# Sequence swaps in a minibinder against RelB

The target is the addiction module antitoxin RelB from Desulfobacterales.

Target sequence: MAYRLIYHADVKNTDLPKIDNKNKAMIKRAIKEHLAMQPEKYGSPLRRTLKGYWKLRVGDYRVIFKISGYDIFILGIMNRKSVYSQINKRVVVQ

Starting binder: SIENEAELRELMDKYRELFMEAVDAKDPDAIEDIHERALEDLKEVLDPEQFEEYAQRLEMLVILMIILVEDLLEEEEEERRRKKKKKKNQ

Predicted starting complex, target first:
């Protein structure tokens, strides 16, 4: 039985639109076929202060998610190579 | 409540630099310590609604930094293993 996928608005509005169609399709396929079917098999839990958060590796991308019952909350999708740029953007006051 | 936008900007600039330094050092414990300190400072300058919004954004960024650092450390170990194997096979 597949888990229900719930995408955070930031993923829909910010993360996914920045990703080219080839990588977007690859990421969406991995989420649907692997994560939604067996999240604890394909995902890895994060460190102690981040208990409850998990990551899924898809090429250069990481999908950040949480599991609650039979729901998977997709919280972020990042290219690991762009973290420095994201630190500069997300820590700067609007 | 946010009464001073300049204070908030100075705070965020301070922590941006601290986070960048911790990521460059590949030090996830430092990243977590900086995160706790940033939340304490933000709580003092933001009202509860603003604080919750900024805390959520900061938590996601901290998660990304930890993932990057862990990936980099894993890649360094894997590269050392490949070089060791290549040299042994000469």

All structures and all effects of sequence changes described here are computed predictions, not measurements.

## Mutant 1

M12L/P28A/M65L leaves predicted affinity about level, so the starting design remains the incumbent. Binder L12 keeps methionine's contacts with target V91 and V93 and adds V92, while A28 still meets target R47 and L65 target I87. These nonpolar replacements appear to do much the same job as the originals.

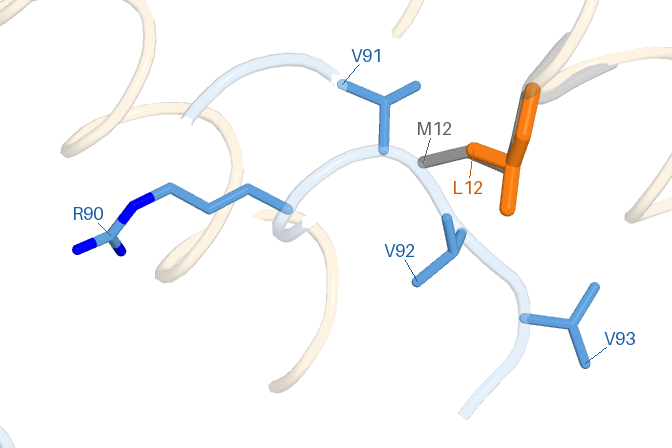
M12L beside target V91, V92 and V93, with the old side chain gray, the new one orange and target residues blue. Here and below, any dashes link polar atoms that lie close in one sampled model; a bond that most other predictions lack is treated as absent in the text.

## Mutant 2

With D29Y/I63M/I67D, predicted affinity falls, and the swaps are dropped. In the incumbent, D29 forms salt bridges with target R47 and R48, while I63 and I67 share a hydrophobic patch around target L46 and I64. The mutant cannot be placed reliably, so its contacts are unknown. Putting a charged aspartate on that patch is a plausible cost, but no swap is isolated.

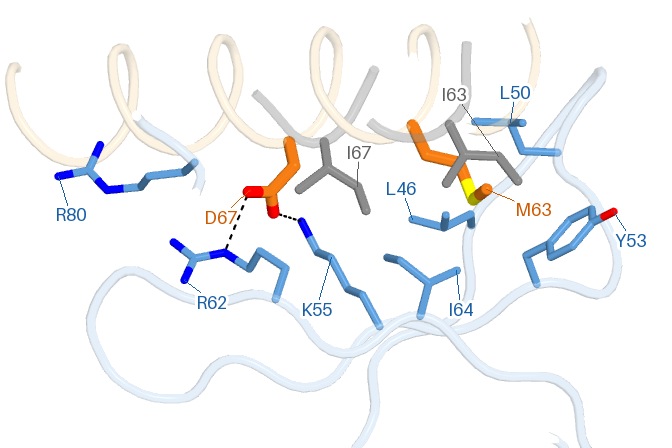
I67D and I63M with target L46, L50, Y53, K55, R62 and I64.

## Mutant 3

M12S/E32D makes little difference to predicted affinity and is not kept. Binder S12 loses target V91 but still touches V93. The shorter D32 retains a salt bridge to target R47 and a hydrogen bond to T49, though both it and binder D29 lose their pairing with target R48. Those lost contacts seem dispensable here.

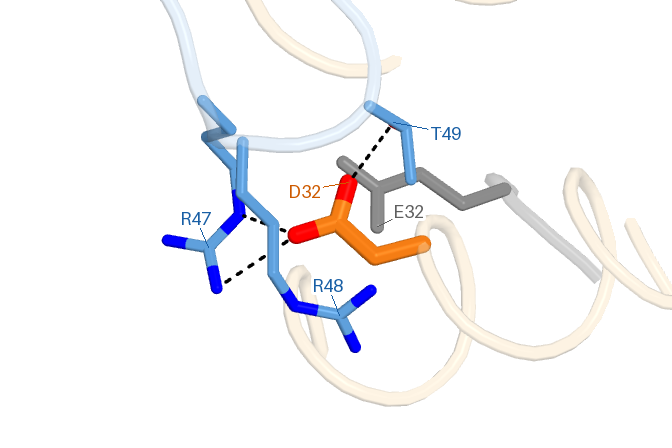
E32D next to target R47, R48 and T49.

## Mutant 4

Predicted affinity rises with L64E/L68I, which becomes the incumbent. Binder L64 lies against target I64 and M78; glutamate gives up the former, keeps the latter and forms a salt bridge with target R90. At binder position 68, isoleucine extends leucine's contact with target V83 to M78 and R80. Glutamate may suit this site because its carbon stem can cover methionine while its charged tip reaches arginine, but either swap could supply the gain.

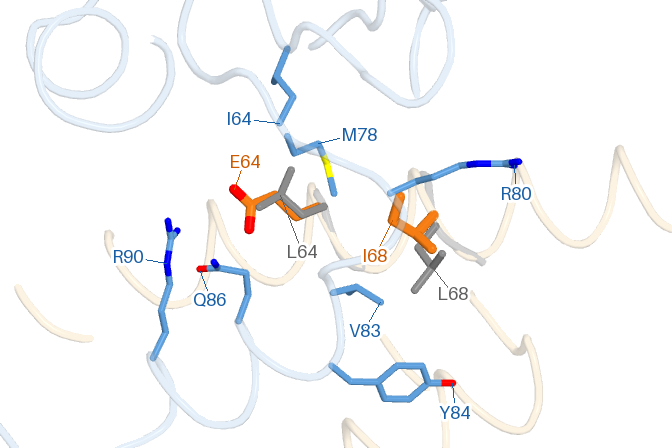
L64E and L68I among target I64, M78, R80, V83 and R90.

## Mutant 5

R16A/D71N holds predicted affinity steady, and the incumbent stays. Binder A16 still touches target V91 but loses arginine's hydrogen bond to that backbone and its contact with target N88. Binder N71 exchanges salt bridges with target K55 and R62 for a hydrogen bond to R80. The binder also shifts, and its D33 pairs with target R48, so new contacts may offset the losses.

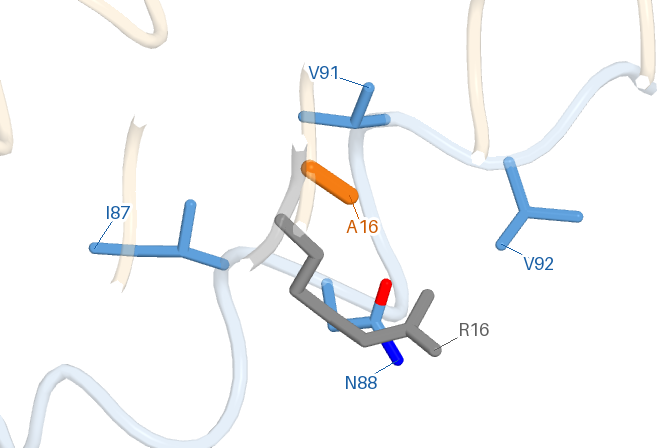
R16A near target I87, N88, V91 and V92.

## Mutant 6

Y54W/I67T lowers predicted affinity and is set aside. Binder W54 rests on target V92 and V93 in place of tyrosine's hydrogen bond to the Q94 backbone. Binder T67 keeps target K55, R62 and M78 but no longer reaches L46 or I64. Together with mutant 2, this suggests that position 67 needs hydrophobic bulk, although other swaps accompany both changes.

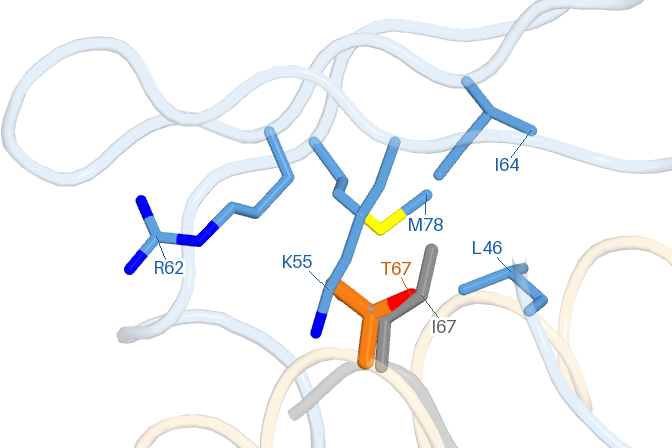
I67T with target L46, K55, R62, I64 and M78.

## Mutant 7

For R16K/D29N, predicted affinity is essentially unchanged, and neither swap is retained. Binder K16 lies along target I87, N88 and V91 without arginine's backbone hydrogen bond. Binder N29 replaces a salt bridge to target R47 with a hydrogen bond to R48, so a neutral polar group appears adequate there.

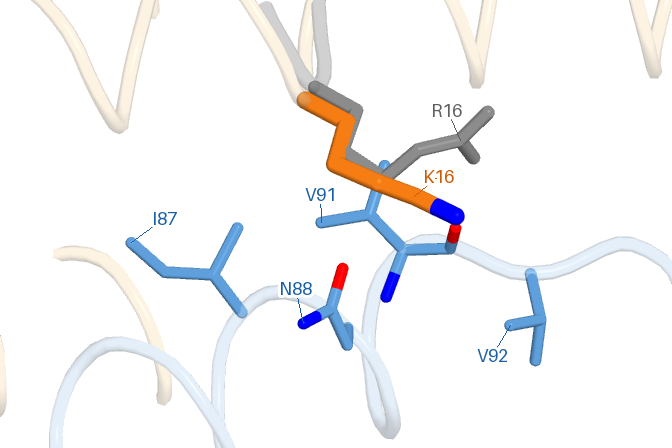
R16K alongside target I87, N88, V91 and V92.

## Mutant 8

E59L/I68Y raises predicted affinity sharply and takes over as the incumbent. Binder position 59 goes from hydrogen bonding with target Y53 to laying a leucine against it. Binder Y68 keeps target R80 and V83 and trades M78 for Y84. Each swap thus brings nonpolar surface to a target tyrosine, a plausible source of the gain, though their shares cannot be separated. Elsewhere, the binder's P28 backbone gains a hydrogen bond to target R47.

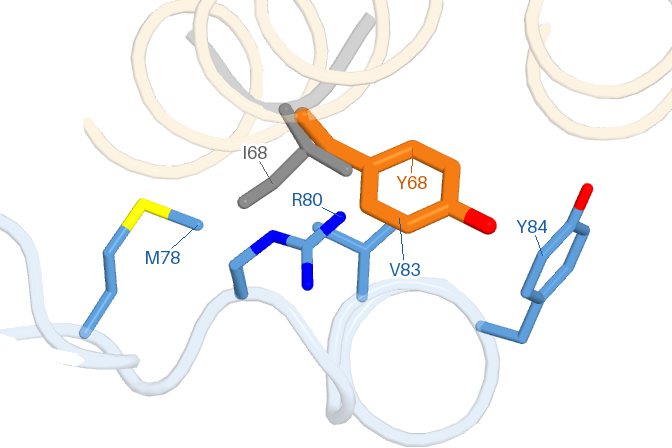
I68Y among target M78, R80, V83 and Y84.

## Mutant 9

The incumbent stands after D29N/A30L, whose predicted affinity is about the same. Binder N29 hydrogen bonds to target R47 and R48 where aspartate forms salt bridges, again suggesting that this charge is optional. Binder position 30 makes no lasting contact as either alanine or leucine.

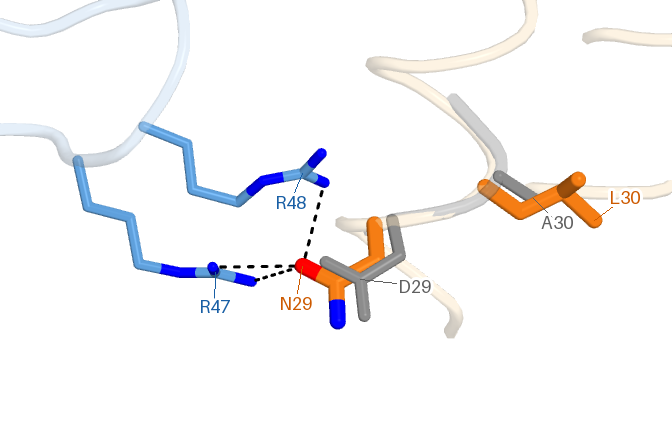
D29N and A30L with target R47 and R48.

## Mutant 10

M12L/V23A/E70G is neutral for predicted affinity and is not carried forward. Binder L12 adds target V93 to V91 and V92, and the smaller A23 still reaches target Y84. Glycine removes binder E70's salt bridge with target K55, which implies that this pair is not essential, unless the other swaps compensate.

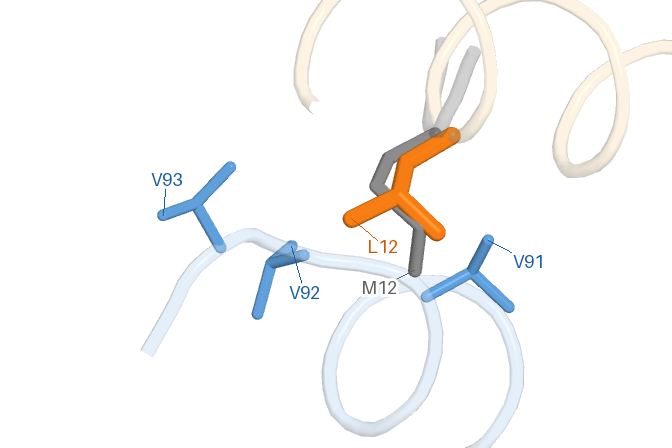
M12L against target V91, V92 and V93.

## Mutant 11

Predicted affinity falls with E64D/Y68F, so the incumbent keeps E64 and Y68. Binder D64 touches target M78 and V83 but lacks the salt bridge to R90, probably because it is a carbon shorter. Binder F68, without the hydroxyl, keeps target V83 and Y84 but loses R80. Both conservative swaps give up an arginine contact, and either could account for the fall.

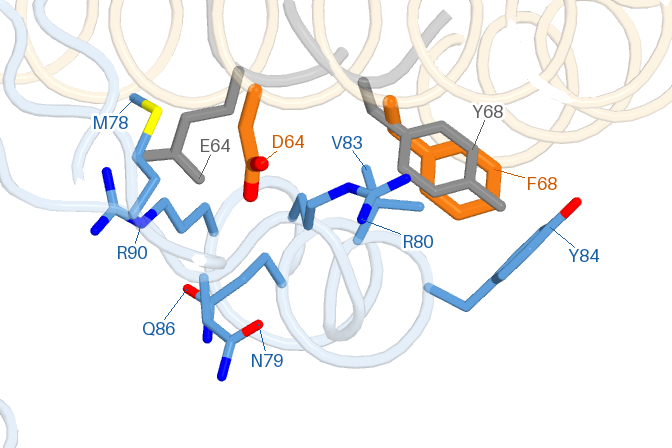
E64D and Y68F with target M78, R80, V83, Y84 and R90.

## Mutant 12

P28V/Y68V brings a steep fall in predicted affinity and is discarded. Binder V68 still meets target R80 and V83 but misses Y84. Binder V28 loses proline's contacts with target R47, and the salt bridges from binder D29 and E32 to that arginine also disappear. The result fits a preference for a large ring at position 68, but the disruption around target R47 may matter too.

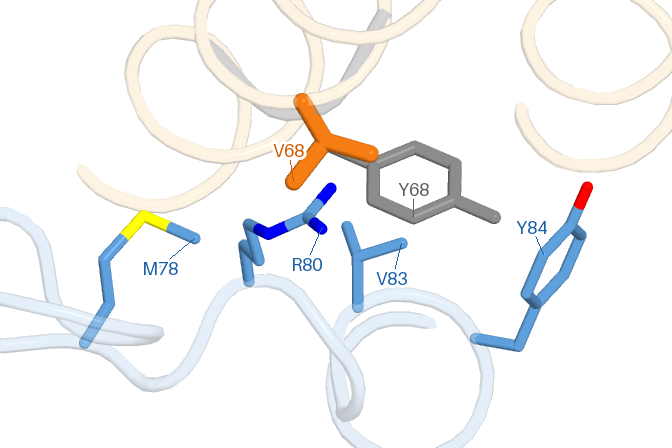
Y68V near target M78, R80, V83 and Y84.

## Mutant 13

With F19H/E32D, predicted affinity hardly moves, and the incumbent is unchanged. Binder F19 only grazes target I87, and histidine finds no stable partner. Binder D32 preserves the salt bridges to target R47 and R48, though not the hydrogen bond to the T49 backbone. Binder H35 and E36 join in at this loop, perhaps balancing the first helix's lost contacts with target V91 and V93.

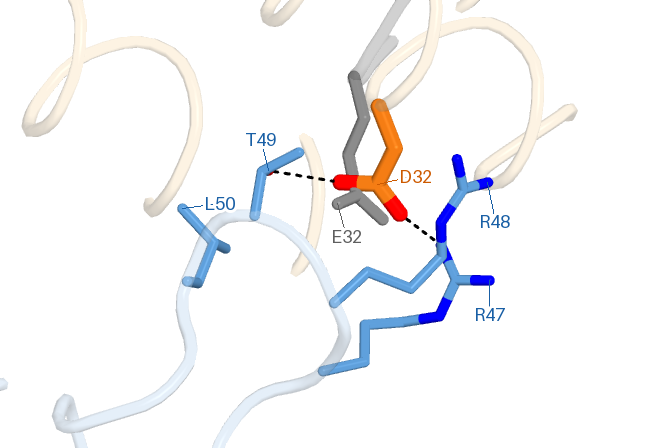
E32D beside target R47, R48, T49 and L50.

## Mutant 14

Predicted affinity falls a long way for L8I/V62I/E70L, and none of the swaps is kept. Binder I8 still touches target V93, I62 gains target L50, and L70 only brushes target K55 instead of forming a salt bridge. Binder P28 also loses target R47. Because mutant 10 tolerates losing the same salt bridge, and mutant 9 the same P28 contacts, the contacts do not explain so large a fall.

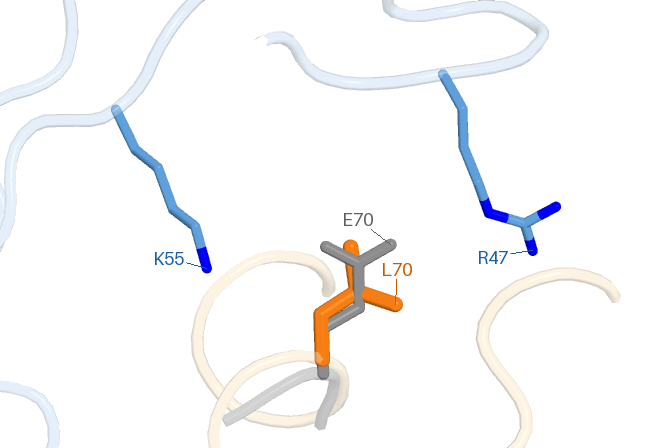
E70L with target R47 and K55.

## Mutant 15

M20F/M65L/I66V lifts predicted affinity and is the new incumbent. Binder F20 adds target N88 to methionine's Y84 and I87, L65 adds target V83 to I87, and V66 keeps target L50 while leaving R47. Binder F19 also settles against target I87. Fuller coverage of this target helix may explain the rise. M65L also appears in the neutral mutant 1, but in a different background, so the credit remains with the group.

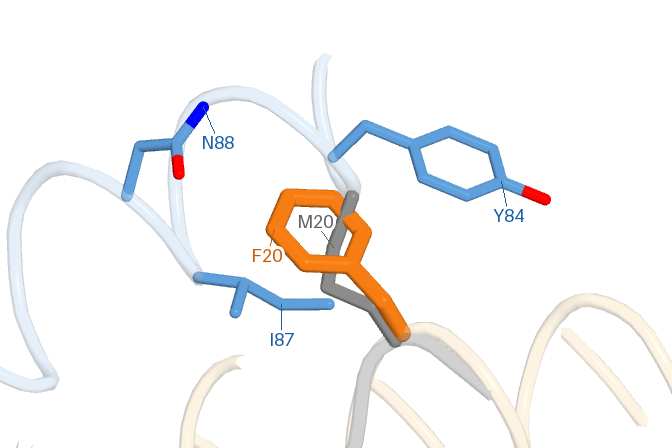
M20F against target Y84, I87 and N88.

## Mutant 16

M12L/E36L yields no appreciable change in predicted affinity, and the incumbent holds. Binder L12 again adds target V93, and L36 touches target T49, whereas E36 has no regular partner. Extra contacts with these target loops apparently add little.

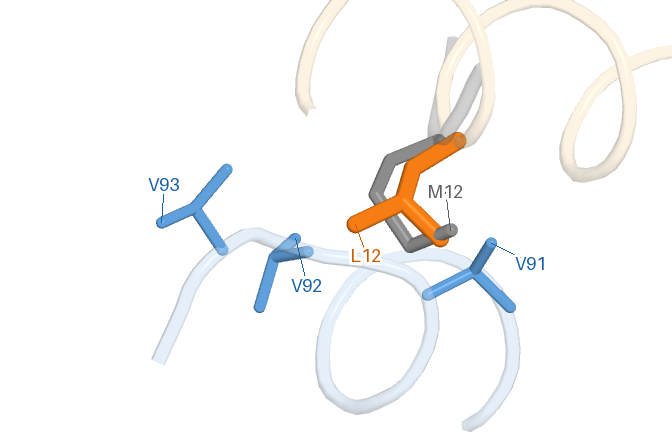
M12L next to target V91, V92 and V93.

## The final design and what the predictions favor

The best design is mutant 15, with predicted affinity far above the start. It accumulates M20F/E59L/L64E/M65L/I66V/L68Y from mutants 4, 8 and 15.

Final binder: SIENEAELRELMDKYRELFFEAVDAKDPDAIEDIHERALEDLKEVLDPEQFEEYAQRLLMLVIELVIYVEDLLEEEEEERRRKKKKKKNQ

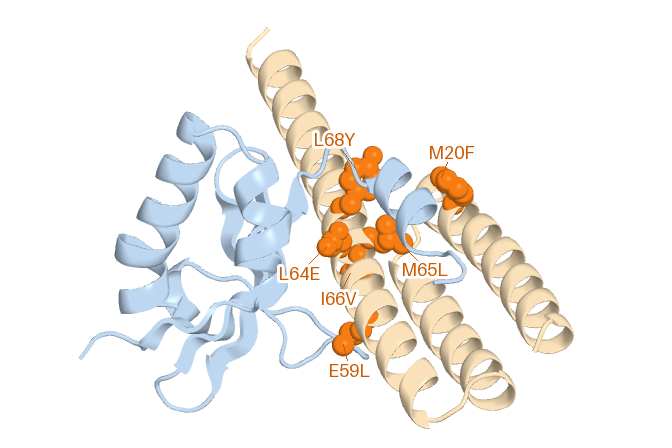
The whole final complex, with the target pale blue, the binder pale orange and side chains that differ from the start as orange spheres.

The predictions favor a hydrophobic face on the binder's third helix, with L59, M60, I63, V66 and I67 covering target L46, L50, Y53, I64 and L75. Beside it, they favor an acid long enough to reach target R90 at binder position 64, and a tyrosine spanning target R80, V83 and Y84 at position 68. Bulky nonpolar groups at binder positions 20 and 65 cover the target helix around I87. Since the swaps come in groups, each preference is an inference.

Around this core the predictions are more permissive. The target's R47–T49 loop accepts aspartate or asparagine at binder position 29 and either acid at 32, and binder positions 12 and 16 tolerate smaller side chains. The changes to avoid are those that accompany falls in predicted affinity, chiefly a polar or charged residue at binder position 67, a shorter acid at 64, and phenylalanine or valine in place of Y68. The L8I/V62I/E70L combination is also disfavored, for reasons that remain unclear.